# Side-chain replacements in a nanobody against ribosomal protein uL14

The target was large ribosomal subunit protein uL14 from Methanosarcina acetivorans.

Target sequence: MKGMRSNIPRALNAGAQIACVDNTGAKVVEIISVKKYRGVKNRMPCAGIGDMCVVSVKKGTPEMRKQVLLAVVVRQKQEFRRPDGLHVSFEDNAMVITDEEGIPKGTDIKGPVAREVAERFPKIGTTASIIV

Starting nanobody, numbered sequentially along the chain: QLQLQESGPGLVKPSETLSLTCTVSGGSISSFLYFWGWIRQPPGKGLEWIGHIFSSGYTNYNPSLENRVTISVDTSKNQFSLKLSSVTAADTAVYYCARYPVGGGPGSADGPDYRGQGTLVTVSS

Predicted starting complex, target first:
Amino acid sequence: MKGMRSNIPRALNAGAQIACVDNTGAKVVEIISVKKYRGVKNRMPCAGIGDMCVVSVKKGTPEMRKQVLLAVVVRQKQEFRRPDGLHVSFEDNAMVITDEEGIPKGTDIKGPVAREVAERFPKIGTTASIIV
Amino acid sequence: QLQLQESGPGLVKPSETLSLTCTVSGGSISSFLYFWGWIRQPPGKGLEWIGHIFSSGYTNYNPSLENRVTISVDTSKNQFSLKLSSVTAADTAVYYCARYPVGGGPGSADGPDYRGQGTLVTVSS
Repeated sequence: MKGMRSNIPRALNAGAQIACVDNTGAKVVEIISVKKYRGVKNRMPCAGIGDMCVVSVKKGTPEMRKQVLLAVVVRQKQEFRRPDGLHVSFEDNAMVITDEEGIPKGTDIKGPVAREVAERFPKIGTTASIIV
Repeated sequence: QLQLQESGPGLVKPSETLSLTCTVSGGSISSFLYFWGWIRQPPGKGLEWIGHIFSSGYTNYNPSLENRVTISVDTSKNQFSLKLSSVTAADTAVYYCARYPVGGGPGSADGPDYRGQGTLVTVSS
């Protein structure tokens, strides 16, 4: 079914602390902003699978802490619907650090990456060991 | 072309609040790829990072100043600002506003890819 897209709720608000699941040395990141978010006035930006965010590293190696970086959401707990009628949810919320093109800074990703992320960001897909 | 212009009073009395505004032209303060900061250089001394802000309002401050400093952003005017309270003569410096690339490391005096021309602020009776 070419052109059909998943319906992905954006459940991750600015201020949320999310696991970073690559091998960059970042362990927990906080969402500061979401790329191209156009929410209502006075609402916090929110993100879901496949969204690129500006994040601050809250836990990790000393050199990674407090850095302001770009990251992509690769898993979410909030259920979403695929065009084939399948409803998917992950056991956790997870992000990986990337550049502005979506190329991972790390070389390894722990756990599965949503198919929607791999379709939007091919380099995340090739870095992932499991795509669901 | 990007320009950063500092503005504000050049003379501040001790114990008062130093207040500066940086006007950004030739680029958008709301850009996803940049955050914005303040640096100062006291006479005869090196550059000191004060703090930075992202357009969402997220801030980080130099720990030595954080209880006196507030940085704000006004996206509608394409401006960001510095307030430094309870100033003393030690706060006399050239103050610079600056742009930092996201992903370029933590905020520091050496981190900006653009810096304004600077404005001297003298704290004197």

Every structure here was predicted, and every binding outcome was computed rather than measured.

Mutant 1. Per the model, F35I+G105I probably impaired recognition of the target. In CDR1, Ile35 still lay against target Val68, as the phenylalanine had. In CDR3, Ile105 found no lasting partner, and neighbouring Pro106 came off target Gln67. Either replacement could have been responsible, and the starting design remained the current lead.

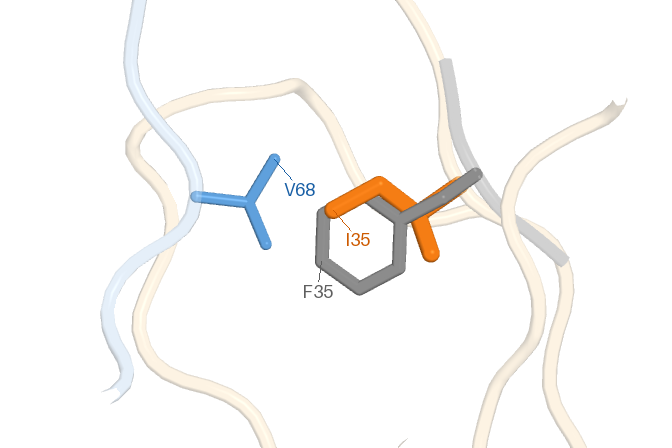
F35I beside target Val68, with the old side chain in gray, the new one in orange and the target in blue. Dashes in these pictures mark polar contacts in a single prediction; some don't hold up in repeat predictions, and the text doesn't count them.

Mutant 2. P101R+G107H pushed predicted binding upward. Neither CDR3 position had engaged the target before. Now Arg101 formed a salt bridge with target Glu100, His107 grazed target Gln67, and binder Leu33 and Phe54 reached target Leu70 and Val68, respectively. Charge pairing was a plausible source of the gain, though the replacements were not separated. This became the current lead.

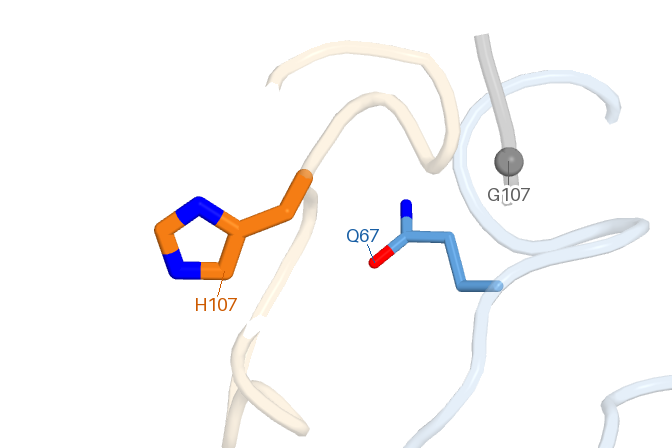
G107H near target Gln67, with the old binder superposed on the new pose.

Mutant 3. The G105P variant was predicted to bind better. Neither glycine nor proline held a contact at this CDR3 position, but adjacent Pro106 settled onto target Val68. Proline restricts the backbone, so it may have steadied the loop in a useful shape. The replacement was carried forward.

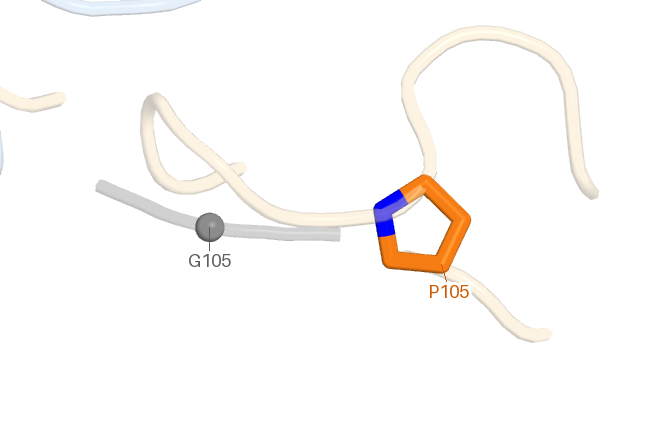
G105P, with the old binder superposed on the new pose and no target residue near enough to draw.

Mutant 4. Where F35Y+R101A was made, computed affinity slipped. Binder Tyr35 kept the contact with target Val68, but Ala101 could not pair with target Glu100. Binder Tyr58 also lost its hydrogen bond to target Lys58. The missing charge was a reasonable suspect, although the added hydroxyl could have contributed. Neither replacement was kept.

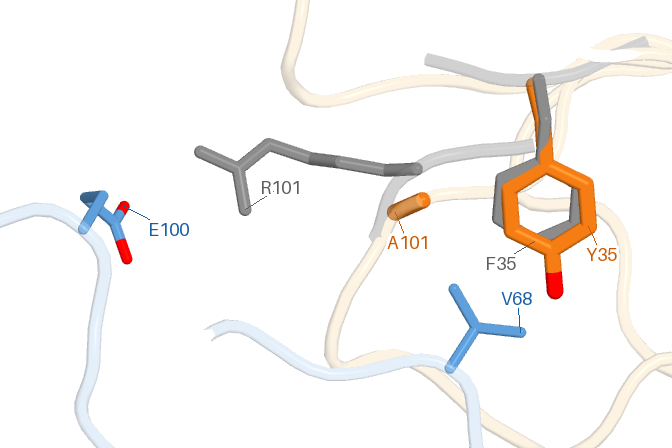
F35Y+R101A with target Val68 and Glu100.

Mutant 5. In the model, S31N+N60D+S108D probably left recognition intact. Binder positions 31 and 108 had no persistent contact before or after, and Asp60 in CDR2 only brushed target Lys66. Such peripheral polar changes apparently mattered little, and the current lead stood.

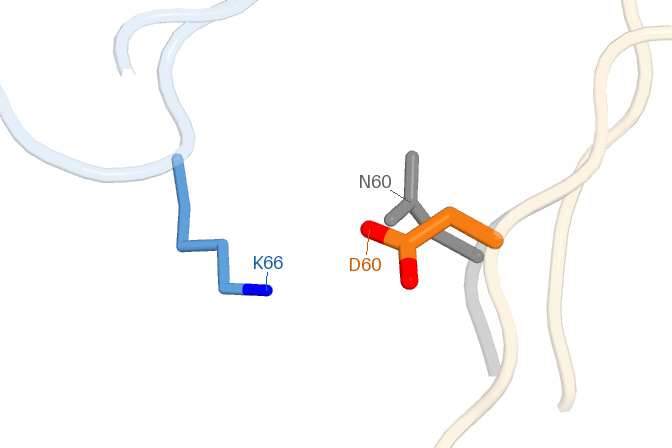
N60D beside target Lys66.

Mutant 6. Basically, Y58N moved predicted binding nowhere. In CDR2, Tyr58 had rested on target Glu30 and Ile32 and hydrogen-bonded to target Lys58, whereas the shorter asparagine scarcely reached Ile32. The ring's contacts therefore seemed dispensable, but with nothing gained, tyrosine stayed.

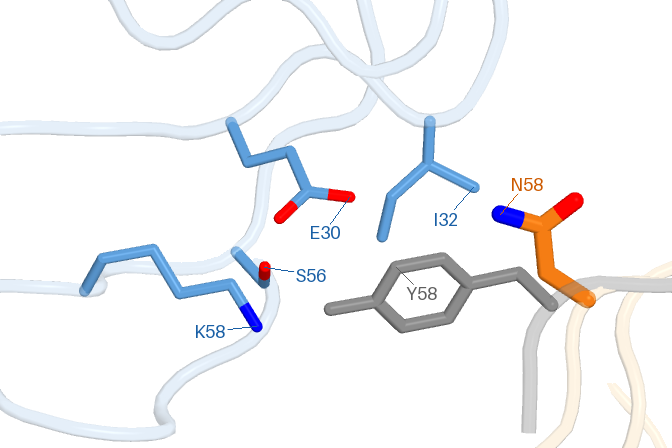
Y58N with target Glu30, Ile32, Ser56 and Lys58.

Mutant 7. The H107I+A109P variant was expected to bind about equally well. Binder His107 had leaned on target Lys66, and Ile107 instead made a main-chain hydrogen bond to it, while position 109 stayed out of contact. The salt bridge from binder Arg101 disappeared too, suggesting that it was either inessential or compensated here. The current lead was unchanged.

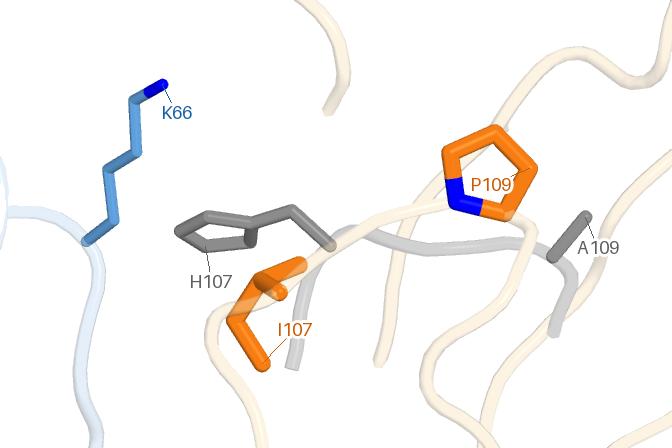
H107I+A109P with target Lys66.

Mutant 8. With F35I+P105G+H107G, modelled affinity fell sharply. Binder Ile35 still met target Val68, and Gly107 traded the histidine's packing against target Lys66 for a backbone hydrogen bond to target Gln67. In CDR1, Phe32 lost target Val34, Met52 and Cys53. Two added glycines may have loosened CDR3 and shifted the pose, but their effect could not be separated from that of Ile35. The mutant was dropped.

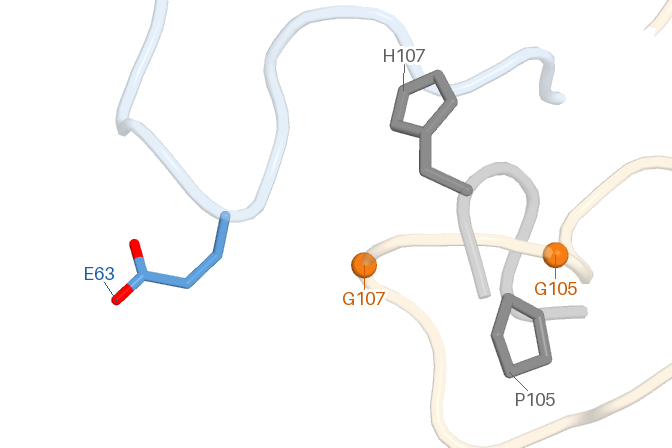
H107G+P105G with target Glu63, the old binder superposed on the new pose.

Mutant 9. According to the model, F32E+Y58H probably preserved recognition. Binder Phe32 had covered a largely hydrophobic target patch of Val34, Lys35, Met52, Cys53, Val54 and Leu70, while Glu32 merely hydrogen-bonded to target Ser33. Binder His58 kept the tyrosine's partners and added a hydrogen bond to target Glu30, and binder His52 and Asn60 picked up target Val68 and Ser56, respectively. These gains may have offset the lost packing. The pair was not adopted.

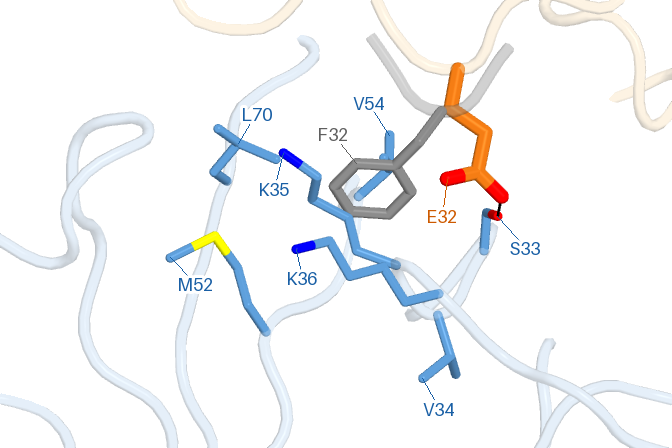
F32E among target Ser33, Val34, Lys35, Met52, Val54 and Leu70.

Mutant 10. F54M+Y58Q+P106T pushed computed binding downward. Binder Met54 retained target Ile32 and Val68, and Thr106 retained Val68, but Gln58 only skimmed the tyrosine's former partners. Since asparagine had been tolerated at 58, the cost may have come from losing the flat ring at 54 or the rigid proline at 106. The current lead stood.

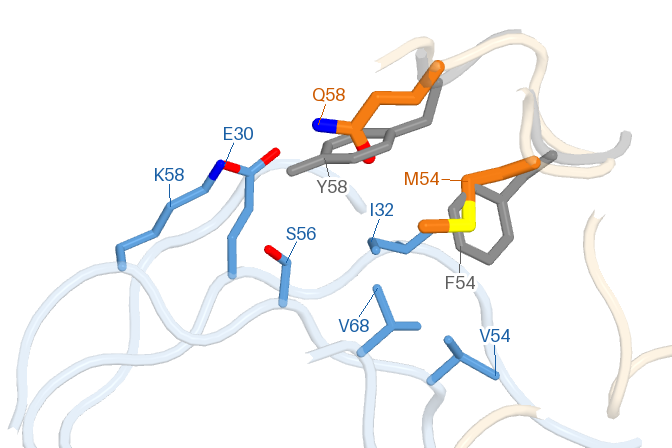
Y58Q+F54M with target Glu30, Ile32, Val54, Ser56, Lys58 and Val68.

Mutant 11. The Y100G+H107L variant was predicted to bind far worse. Binder Leu107 gave up the histidine's contact with target Lys66, and binder Pro106 left target Val68. Position 100 in CDR3 had no stable target contact with either side chain, so the contacts hardly explained so large a drop. Tyr100 may have supported the loop from within, though it was not changed alone. Both replacements were discarded.

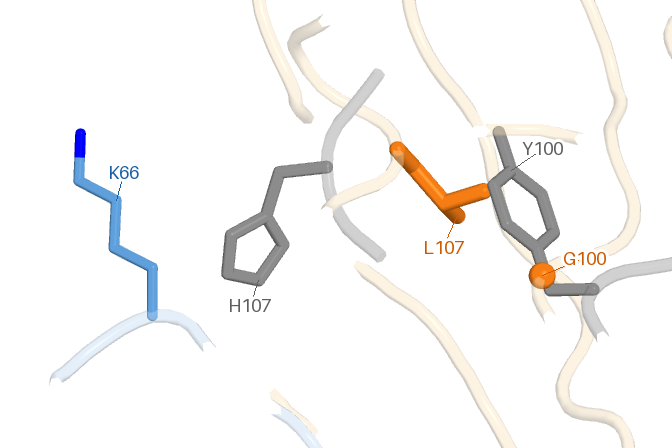
H107L+Y100G with target Lys66.

Mutant 12. Where S31N+S56T+N60D was made, predicted affinity climbed slightly. In CDR2, Ser56 had only grazed target Ile32, whereas Thr56, with its extra methyl group, sat against target Ser33. Binder Asn31 and Asp60 made no lasting contact. Their presence in the neutral mutant 5 pointed toward Thr56, although that mutant also carried S108D. All three replacements entered the current lead.

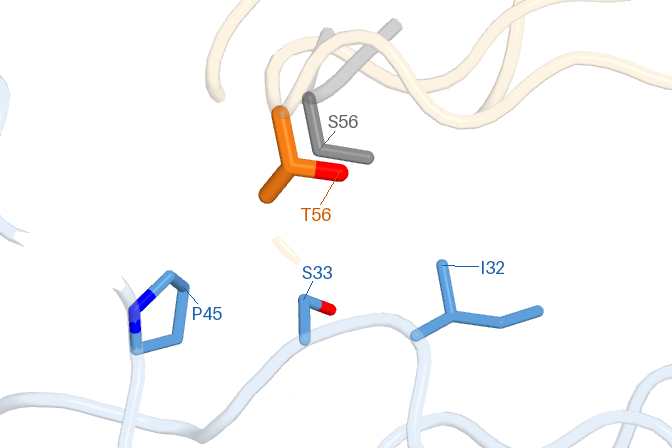
S56T with target Ile32, Ser33 and Pro45.

Mutant 13. Per the model, T56N probably left recognition as it was. Binder Asn56 exchanged the threonine's packing against target Ser33 for a hydrogen bond to the backbone of target Ile32. It looked like an even trade, and threonine was retained.

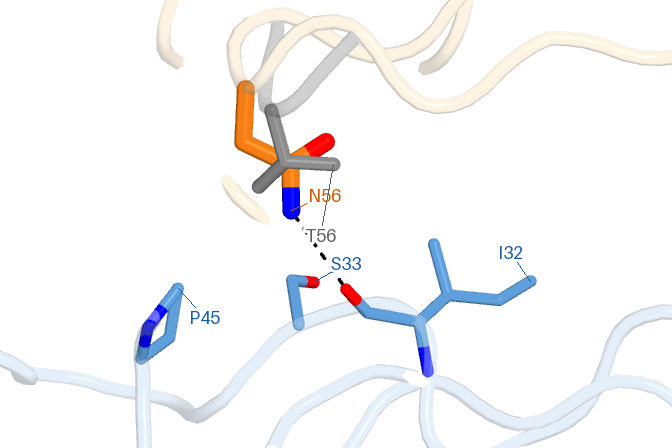
T56N with target Ile32, Ser33 and Pro45.

Mutant 14. T56L shifted modelled binding neither up nor down. The longer leucine kept target Ser33 and extended to target Val40 and Pro45. Extra hydrophobic contact at this edge apparently bought little, so the current lead stayed.

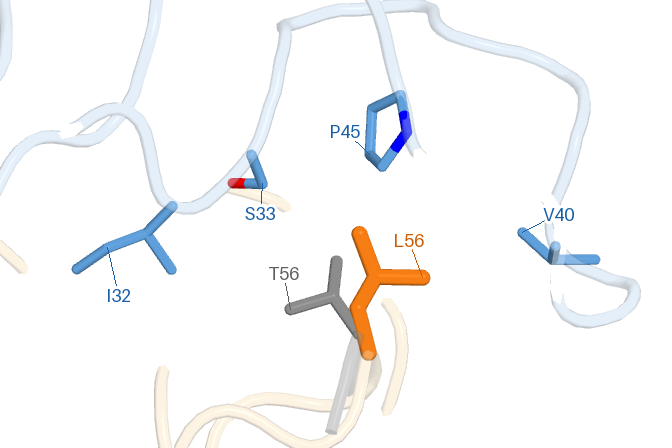
T56L with target Ile32, Ser33, Val40 and Pro45.

Mutant 15. The L33H variant probably bound about equally, by the prediction. In CDR1, Leu33 had touched target Leu70 and Glu100, and histidine kept only the glutamate, a reasonable neighbour for a polar ring. Binder Thr56 gained a hydrogen bond to the backbone of target Ile32, perhaps in compensation. Leucine remained in the current lead.

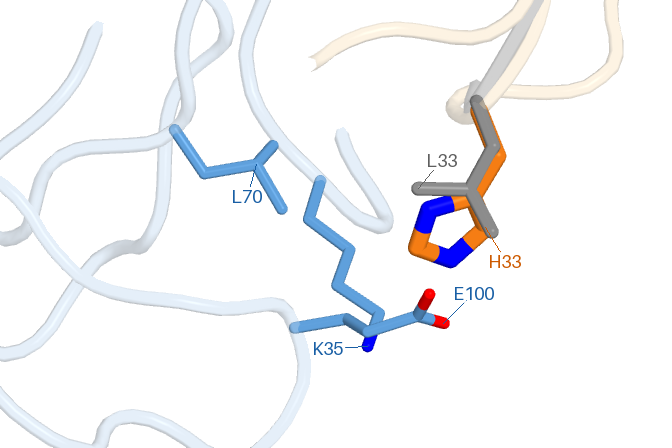
L33H with target Lys35, Leu70 and Glu100.

Mutant 16. With H107Y, computed affinity slipped. Binder Tyr107 kept target Lys66 and added target Val68, but across the interface binder Phe32 lost target Val34, Met52 and Cys53. The larger ring may have won local contact at the expense of how CDR1 was seated. Histidine stayed.

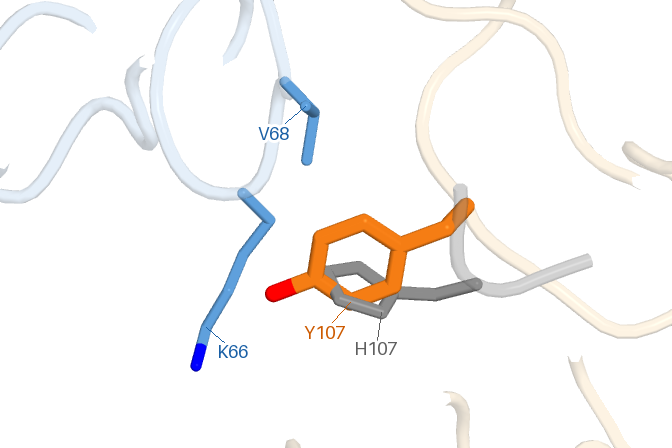
H107Y with target Lys66 and Val68.

Mutant 17. In the model, F32E+R101N probably impaired recognition severely. Of the phenylalanine's patch, binder Glu32 kept only target Lys35, and Asn101 lost the salt bridge to target Glu100. Binder Leu33 also let go of target Leu70 and Glu100. Losing the ring or the bridge had been tolerated in mutants 9 and 7, alongside other changes, so losing both may have been more than the interface could absorb. The mutant was not kept.

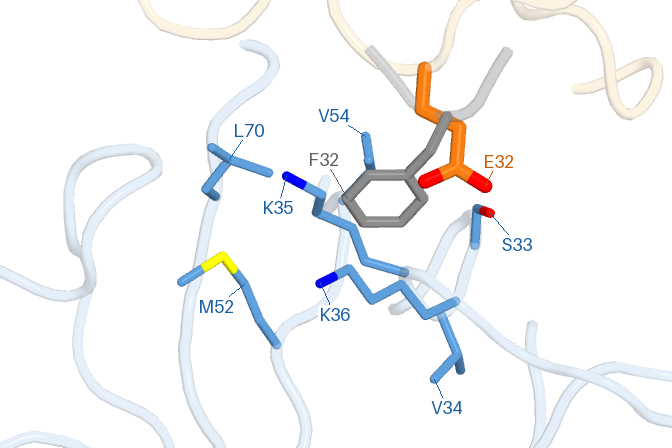
F32E beside target Ser33, Val34, Lys35, Lys36, Met52, Val54 and Leu70.

The best design overall was mutant 12, carrying S31N+S56T+N60D+P101R+G105P+G107H relative to the start. It was predicted to bind far better than the starting nanobody, with a confidently modelled interface.

Final sequence: QLQLQESGPGLVKPSETLSLTCTVSGGSISNFLYFWGWIRQPPGKGLEWIGHIFSTGYTDYNPSLENRVTISVDTSKNQFSLKLSSVTAADTAVYYCARYRVGGPPHSADGPDYRGQGTLVTVSS

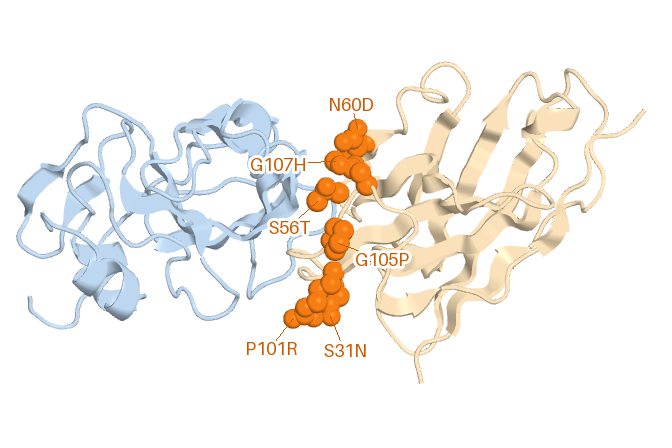
The final complex, with the target in pale blue, the binder in pale orange and side chains that differ from the start as orange spheres.

The predictions favored a binder that covered the target's hydrophobic strand surface around Ile32, Val54, Val68 and Leu70. Binder Phe32, Phe35, Phe54 and Val102 supplied much of that cover, and Gly103 paired its backbone with target Val68. Every mutant that replaced binder Phe35 or Phe54 fared worse, though always in company with other replacements.

In CDR3, the predictions favored arginine at 101 facing target Glu100, proline at 105 beside Pro106, and a moderately sized residue such as histidine at 107 near target Lys66. Only the benefit of Pro105 was shown in isolation. Binder positions 33, 56 and 58 were permissive, accepting side chains of quite different character.

The computed results argued against glycines at binder positions 100, 105 and 107, against tyrosine at 107, and against removing Phe32 and Arg101 together. A well-supported CDR3 with CDR1 still seated on its hydrophobic patch appeared to matter more than extra contacts at the rim.